# Antibody variants against the nucleoid-associated protein RP866

The antibody Fv covers a surface of RP866, a nucleoid-associated protein of *Rickettsia prowazekii*, where strands, loops and a helical face meet. The light chain (LC) lies mainly over the strands, while the heavy chain (HC) reaches across to the helices.

Target: MVNFNQFLKQAQSMQKKMQEAQEQMANTRYTGKAGGMLVEIIITGKGEVEKISIDESLLKTEEKEMLEDLIKVAFNDAKQKCDEDSQNSLSGALNGMSLPPGFKIPF

Starting design: VH: QVQLVQSGAEVKKPGSSVKVSCKASGGSDRYTYYHWVRQAPGQGLEWMGGIILLIDTADYNQRFKGRVTITADESTSTAYMELSSLRSEDTAVYYCAREPDEYDPVSGILYWGQGTLVTVSS VL: DIVMTQTPLSLSVTPGQPASISCRSSQSLLSDFLLTRLHWYLQKPGQSPQLLIYFASNRASGVPDRFSGSGSGTDFTLKISRVEAEDVGVYYCMQELQRPSTFGQGTKLEIK

Predicted complex (target, then binder):
């Protein structure tokens, strides 16, 4: 016989903590940079690019390849910070959660 | 390892010009920002300007605009700073310095040359 | 230009004791990209400057953990938890938010 109230309480608590962690991540900003101040990028925890700054010296046809390289570096810098924070945030949100002894999922 | 080697000390007369070189070795040559910073005897640090090795545009402290010219030679990994119309108050140690490579999470001015003493005396 | 003001300008410390250096900027150093563009440098006697702290609180590679930076906005602090003889020199804060980059006046650290 499954303890439905205990299962439901744990499942709802887990779902709520996961949702709160995801919402916190979506509201968190991660800044990446490349070439000092030449390219800066802000992404959200959902991976959306919110802001880009490109130094005017890079806005020339001959600088196209440099600009492309610096954009990749800046974005990857931001993404690495986001990925690291995502691992810590998710781990923290799930920390301390456990199914009660003898609890089994009804399916 | 990045190393910056500057040209040797110079003694100049007022009204003349000086050109200090800064040769980099090691590290990436793609996105290398060079700073020029001077220090008068017993005084603090003063930023003069900078240049990215691959970009034709230098940045200048407005205090020195008109007297300072910063250039670079990508093929030799060398930056140059020329200061014209020298005055006695331009007597200082002139540093070239470099930011980290574009992949390095460190920011700020990381690599410093040994400094070049320029003495302006009548 | 952004004015950087350091206090004290001179500091004499008994070895093993803590030291604290303050840096104040004339405007916030927080960029539109959420980076606090303040750096700390040490110039040991007869040497070129060396980077200690970047973005207000991050230690550069090889910098001992007795050095720490803190602060935000316009007020910043460099702390040395236990001063050693090799820490003597002049400490500078520098802003990199706007060009021209500007330095504080320097704080000379001496051992008693």
């Amino acid at each position: 016989m499954v303890n439905f109230n205990q299962f439901l309480k744990q499942a709802q608590s887990m779902q709520k903590k996961m949702q709160e962690a995801q919402e916190q991540m979506a509201n968190t900003r991660y800044t990446g940079k490349a070439g000092g101040m030449l390219v800066e990028i802000i992404i959200t925890g959902k991976g959306e690019v919110e802001k880009i700054s490109i130094d005017e010296s890079l806005l020339k046809t001959e600088e196209k390849e440099m600009l492309e390289d610096l954009i990749k570096v800046a974005f990857n810098d931001a993404k690495q910070k986001c990925d690291e924070d995502s691992q810590n945030s998710l781990s923290g949100a799930l920390n301390g959660m456990s199914l009660p002894p003898g609890f089994k999922i009804p399916f | 390892q990045v190393q910056l080697v500057q040209s040797g000390a110079e003694v100049k007369k007022p009204g003349s010009s000086v050109k200090v070189s800064c040769k980099a070795s090691g590290g990436s040559d793609r996105y290398t920002y060079y700073h020029w910073v001077r220090q008068a005897p017993g005084q603090g640090l003063e930023w003069m300007g900078g240049i990215i090795l691959l970009i034709d545009t230098a940045d200048y402290n407005q205090r020195f605009k008109g007297r300072v010219t910063i250039t670079a030679d990508e093929s030799t990994s060398t930056a140059y700073m020329e200061l014209s119309s020298l005055r006695s108050e331009d007597t200082a140690v002139y540093y070239c310095a470099r930011e980290p490579d574009e992949y390095d999470p460190v920011s700020g001015i990381l690599y410093w040359g040994q400094g070049t003493l320029v003495t302006v005396s009548s | 230009d952004i004015v950087m003001t350091q206090t004290p300008l001179s500091l004499s410390v008994t070895p093993g004791q803590p030291a604290s250096i303050s840096c104040r900027s004339s405007q916030s150093l927080l960029s539109d990209f959420l980076l606090t563009r303040l750096h700390w440098y040490l110039q040991k006697p007869g040497q070129s400057p060396q980077l200690l702290i970047y973005f207000a609180s991050n230690r550069a590679s090889g910098v001992p953990d007795r050095f720490s930076g803190s602060g935000s906005g316009t007020d910043f602090t460099l702390k040395i938890s236990r001063v050693e003889a090799e820490d003597v020199g002049v400490y500078y804060c520098m802003q990199e938010l706007q060009r021209p980059s500007t330095f504080g006046q320097g704080t000379k650290l001496e051992i008693k």

All structures and binding changes come from computational prediction, and none is measured experimentally. Numbering is sequential along each chain, and residues without an HC or LC label belong to the target. Each variant is compared with the parent sequence, the best design up to that point.

## 1. HC S107D

HC S107, in CDR-H3, hydrogen-bonds to K33 on a target strand. Aspartate here is predicted to strengthen binding and is carried forward. It rests against K33 and forms a salt bridge, which probably suits the positive lysine better than a neutral hydroxyl does. HC E99 also pairs with K33, although HC D104 loses its backbone hydrogen bond there.

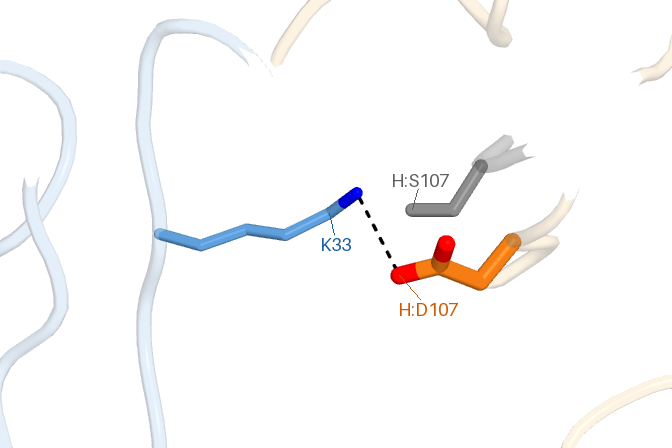
HC S107D beside target K33, with the old side chain in gray, the new one in orange and the target in blue. Each close-up shows one of several predicted models, with close polar atoms joined by dashes; only those that persist from model to model count as bonds in the text.

## 2. LC R99K

LC R99, in CDR-L3, only grazes M37 and L38. The lysine variant scores level with the parent sequence and is not kept. Lysine brushes L38 alone, and the swap likely matters little because it preserves the charge at a peripheral position.

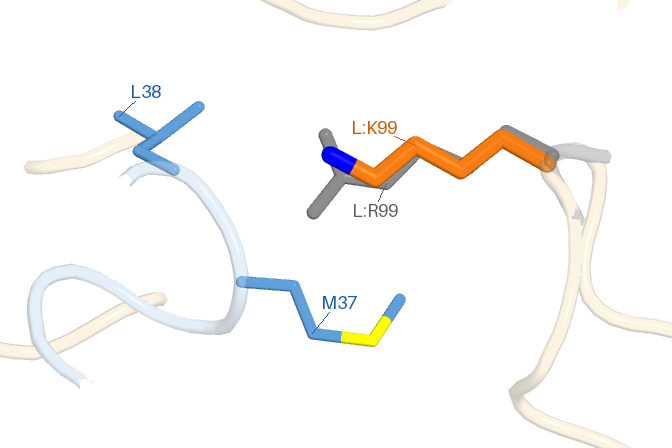
LC R99K with target M37 and L38.

## 3. LC F33W

LC F33, in CDR-L1, nestles among T31, E40, I41, I42, K51, I52 and S53, with a backbone hydrogen bond to T31. Tryptophan scores far below the parent sequence, so phenylalanine stays. The variant cannot be placed reliably on the target, leaving its contacts uncertain. The larger ring may not fit this closely surrounded site.

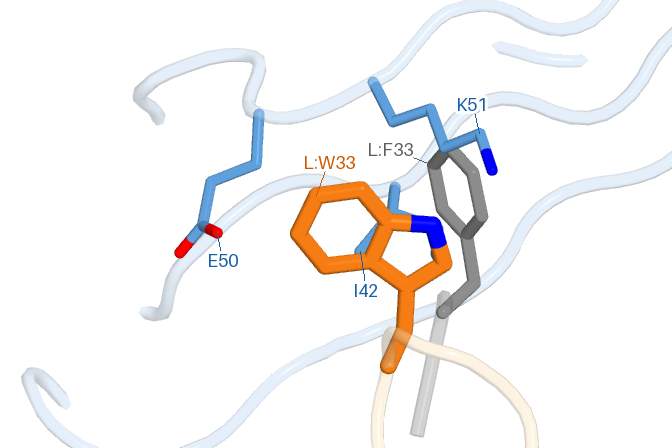
LC F33W with target I42, E50 and K51, the old binder superimposed on the new pose.

## 4. HC I55K

HC I55, in CDR-H2, lies against M66. Lysine scores above the parent sequence and is retained. It keeps that contact, reaches L38 and S57, and hydrogen-bonds to S57. Its long aliphatic stem plausibly preserves the packing while its amine adds a polar interaction unavailable to isoleucine.

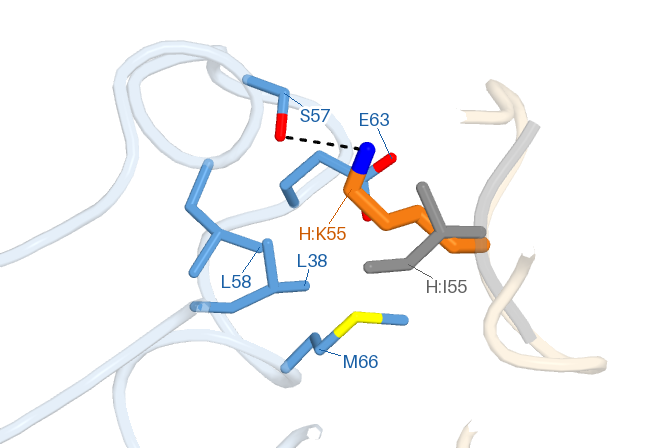
HC I55K among target L38, S57, L58, E63 and M66.

## 5. LC L97F

LC L97, in CDR-L3, makes only glancing contact with M37. Phenylalanine is predicted to weaken binding and is dropped. Contact with M37 stays marginal, while LC D32 gains packing against K51. These contacts do not explain the decline.

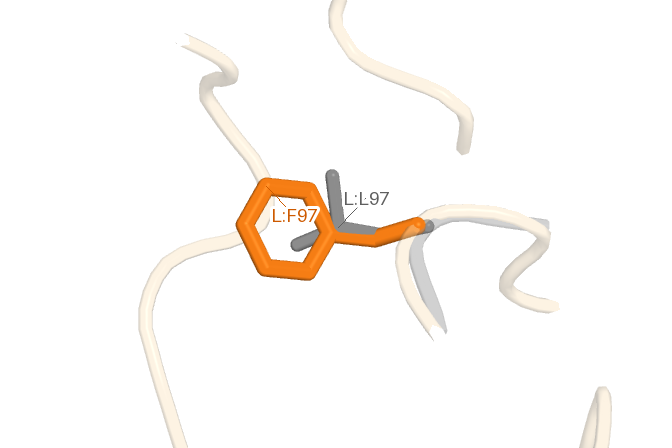
LC L97F, with no target residue near enough to draw.

## 6. LC L97Y

Tyrosine replaces the same leucine at the fringe of M37. This variant scores below the parent sequence, which stands. Tyrosine also just skims M37, so both aromatic rings may add bulk that the loop accommodates poorly without gaining useful contact.

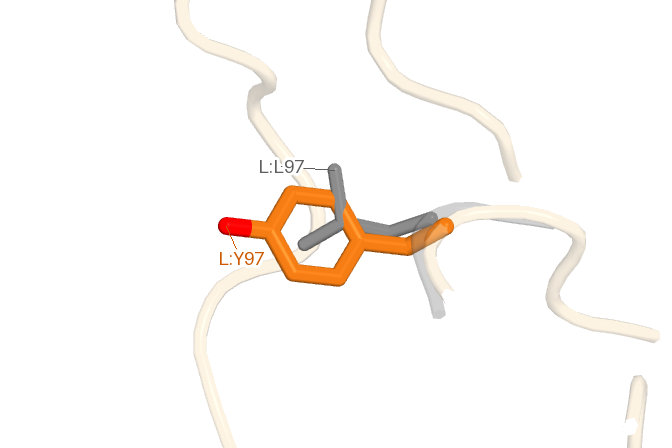
LC L97Y, with no target residue within drawing range.

## 7. HC L54I

In the current parent sequence, HC L54 of CDR-H2 touches M66 only lightly. Isoleucine leaves predicted binding essentially unchanged and is not adopted. It sits more firmly against M66, but the two hydrophobic isomers appear interchangeable in this pose.

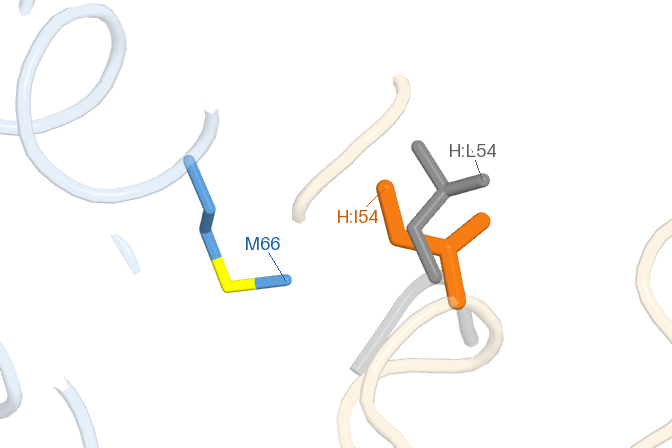
HC L54I next to target M66.

## 8. HC Y103E

HC Y103, in CDR-H3, lies along V73, N76 and D77 and makes a backbone hydrogen bond with Q80. Glutamate is predicted to weaken binding, and tyrosine remains. Of those partners, glutamate keeps only V73. The binder shifts, drawing HC Y31 away from D69 and L70 while neighboring CDR-H3 residues pick up K33, G35 and L70. The likely cost is the loss of a broad ring against the helix, perhaps compounded by a negative charge near D77.

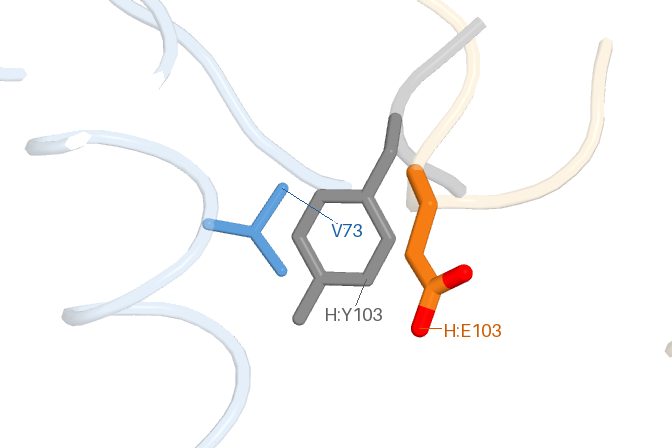
HC Y103E with target V73, the old binder overlaid on the new pose.

## 9. HC Y103S

Serine takes the place of the tyrosine that spans V73, N76, D77 and Q80. The variant scores far below the parent sequence and is discarded. Only a faint contact with Q80 survives, suggesting that a hydroxyl on a short side chain cannot substitute for the ring's packing.

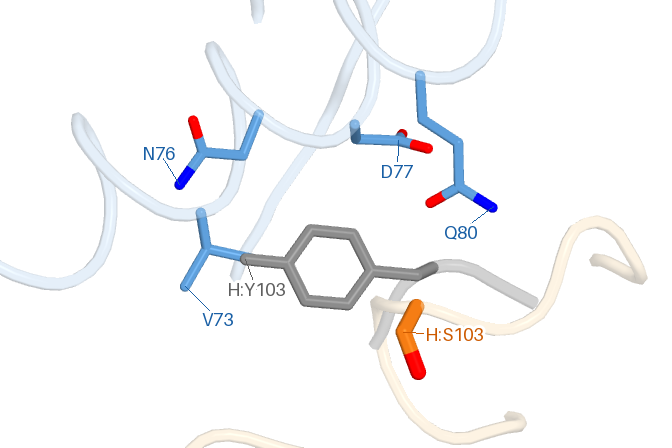
HC Y103S with target V73, N76, D77 and Q80.

## 10. HC D107T

HC D107 leans on K33 and forms a salt bridge with it. Predicted binding weakens with threonine, so aspartate is kept. Threonine scarcely reaches K33 or M37, and elsewhere HC Y103 loses its bond to Q80. Both serine and threonine fall short of aspartate, which points to negative charge as the useful property here.

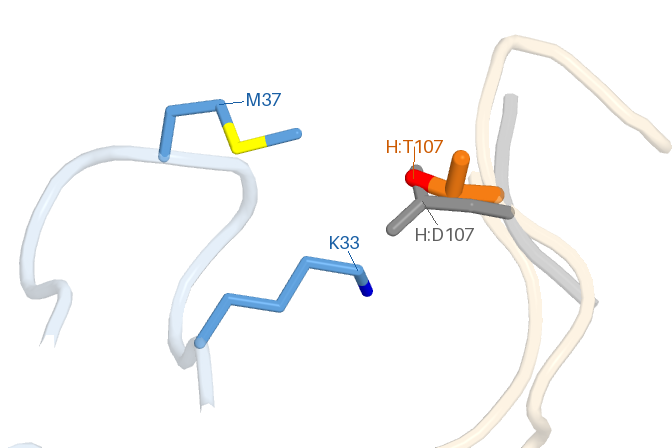
HC D107T near target K33 and M37.

## 11. HC Y103N

This edit puts asparagine where HC Y103 covers V73, N76 and D77 and bonds to Q80. It is predicted to weaken binding sharply and is not carried forward. Asparagine merely grazes Q80, while HC K55 loses packing against S57 and HC D107 against K33. All the smaller polar replacements give up contact with the helix, consistent with a need for a large ring.

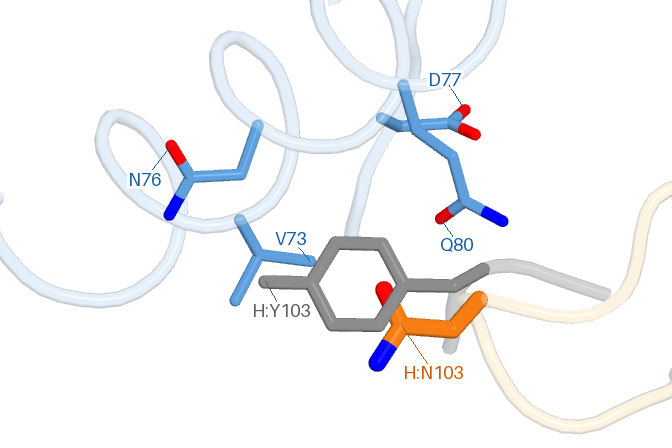
HC Y103N alongside target V73, N76, D77 and Q80.

## 12. HC E102Y

HC E102, in CDR-H3, rests against V73. The tyrosine variant scores above the parent sequence and replaces it. The ring meets M66 and L70, the residue hydrogen-bonds to D69, and its backbone bonds to that of G35. Tyrosine probably suits this partly hydrophobic, partly acidic face better than a carboxylate does.

The pose also shifts, which may contribute. HC Y31 leaves D69 and L70, gaining L38 and a hydrogen bond to E63, and HC R30 forms a salt bridge with E63.

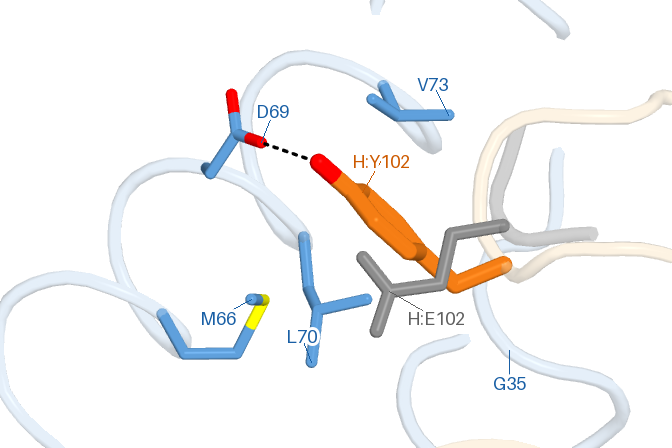
HC E102Y with target G35, M66, D69, L70 and V73, the old binder aligned to the new pose.

## 13. HC L54T

In the shifted pose, HC L54 sits against L38, S57, L58 and E63. Threonine is predicted to weaken binding and is set aside. It holds no consistent target contact, and the bonds from HC R30 and HC Y31 to E63 disappear. Shorter and more polar than leucine or isoleucine, it seems unable to fill this patch.

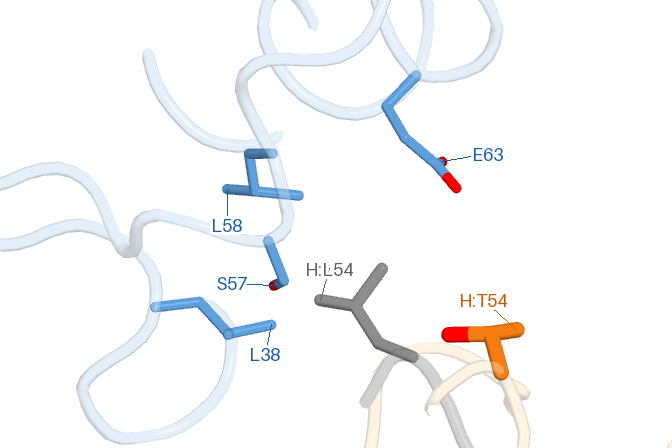
HC L54T with target L38, S57, L58 and E63.

## 14. LC L34Q

LC L34, in CDR-L1, lies over R29 and I42. Glutamine makes no appreciable difference to predicted binding, and the parent sequence stays. It only brushes R29 and T31, implying that the leucine's packing contributes little.

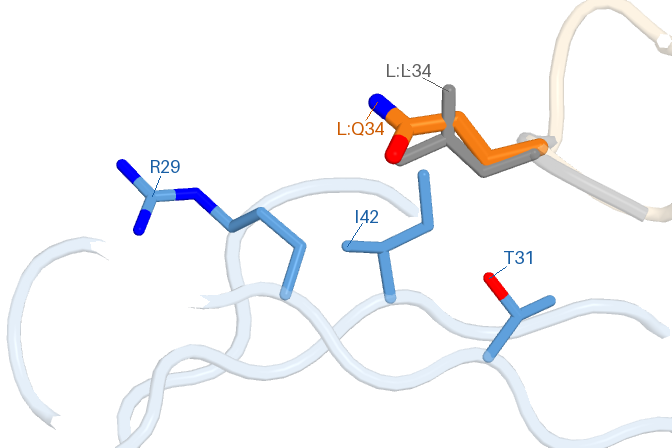
LC L34Q near target R29, T31 and I42.

## 15. HC K55L

HC K55 now forms a salt bridge with target D55. Leucine scores below the parent sequence and is not retained. It trades the bridge for packing against E63 and M66, while HC R30 and HC Y31 lose their bonds to E63. Lysine outperforms both isoleucine and leucine, probably because its charged tip can engage polar partners such as S57 or D55.

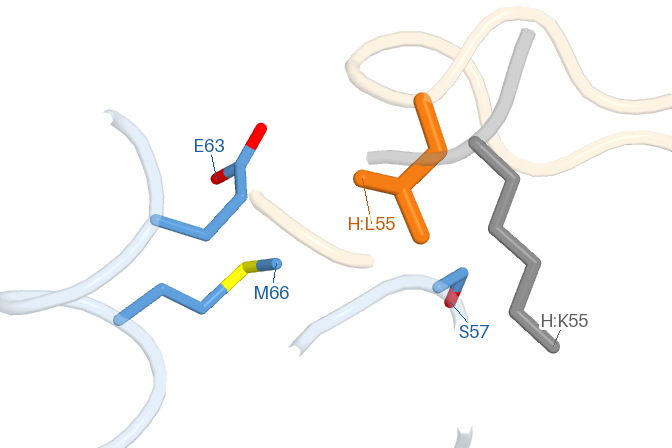
HC K55L with target S57, E63 and M66, the old binder superimposed on the new pose.

## The highest-ranked design

The best design is HC S107D + HC I55K + HC E102Y. It scores far above the starting design, and its interface is predicted with confidence.

Final design: VH: QVQLVQSGAEVKKPGSSVKVSCKASGGSDRYTYYHWVRQAPGQGLEWMGGIILLKDTADYNQRFKGRVTITADESTSTAYMELSSLRSEDTAVYYCAREPDYYDPVDGILYWGQGTLVTVSS VL: DIVMTQTPLSLSVTPGQPASISCRSSQSLLSDFLLTRLHWYLQKPGQSPQLLIYFASNRASGVPDRFSGSGSGTDFTLKISRVEAEDVGVYYCMQELQRPSTFGQGTKLEIK

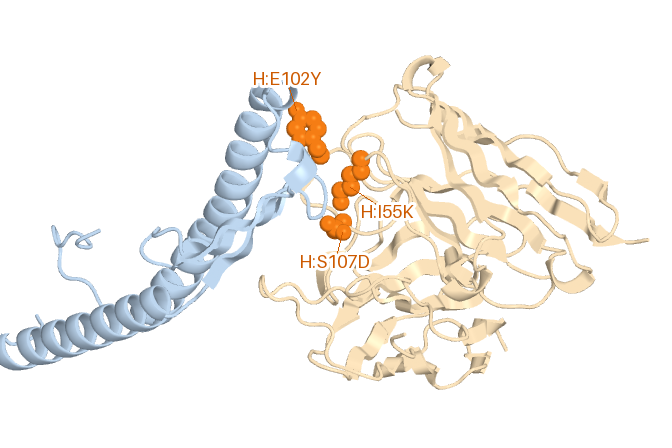
The whole final complex, with the target in pale blue, the binder in pale orange and side chains that differ from the start as orange spheres.

## What the predictions favor

On the target's strands, the predictions favor phenylalanine at LC 33, in the site around I42 and K51, and aspartate at HC 107, opposite K33. On the helical face they favor tyrosines at HC 102, against M66, D69 and L70, and at HC 103, against V73. In CDR-H2 they favor a leucine-sized hydrophobic residue at HC 54, near L38 and L58, and lysine at HC 55, within reach of target D55. The modelled interface also pairs HC R30 and HC Y31 with E63, and LC R37 with E40, though no variant tests these positions.

LC 34 tolerates glutamine and LC 99 tolerates lysine, without predicted gain. The predictions argue most strongly against tryptophan at LC 33 and small polar residues at HC 103. They also disfavor glutamate at HC 102 or HC 103, aromatic rings at LC 97, threonine at HC 54, and replacing the charge at HC 55 or HC 107 with a neutral side chain.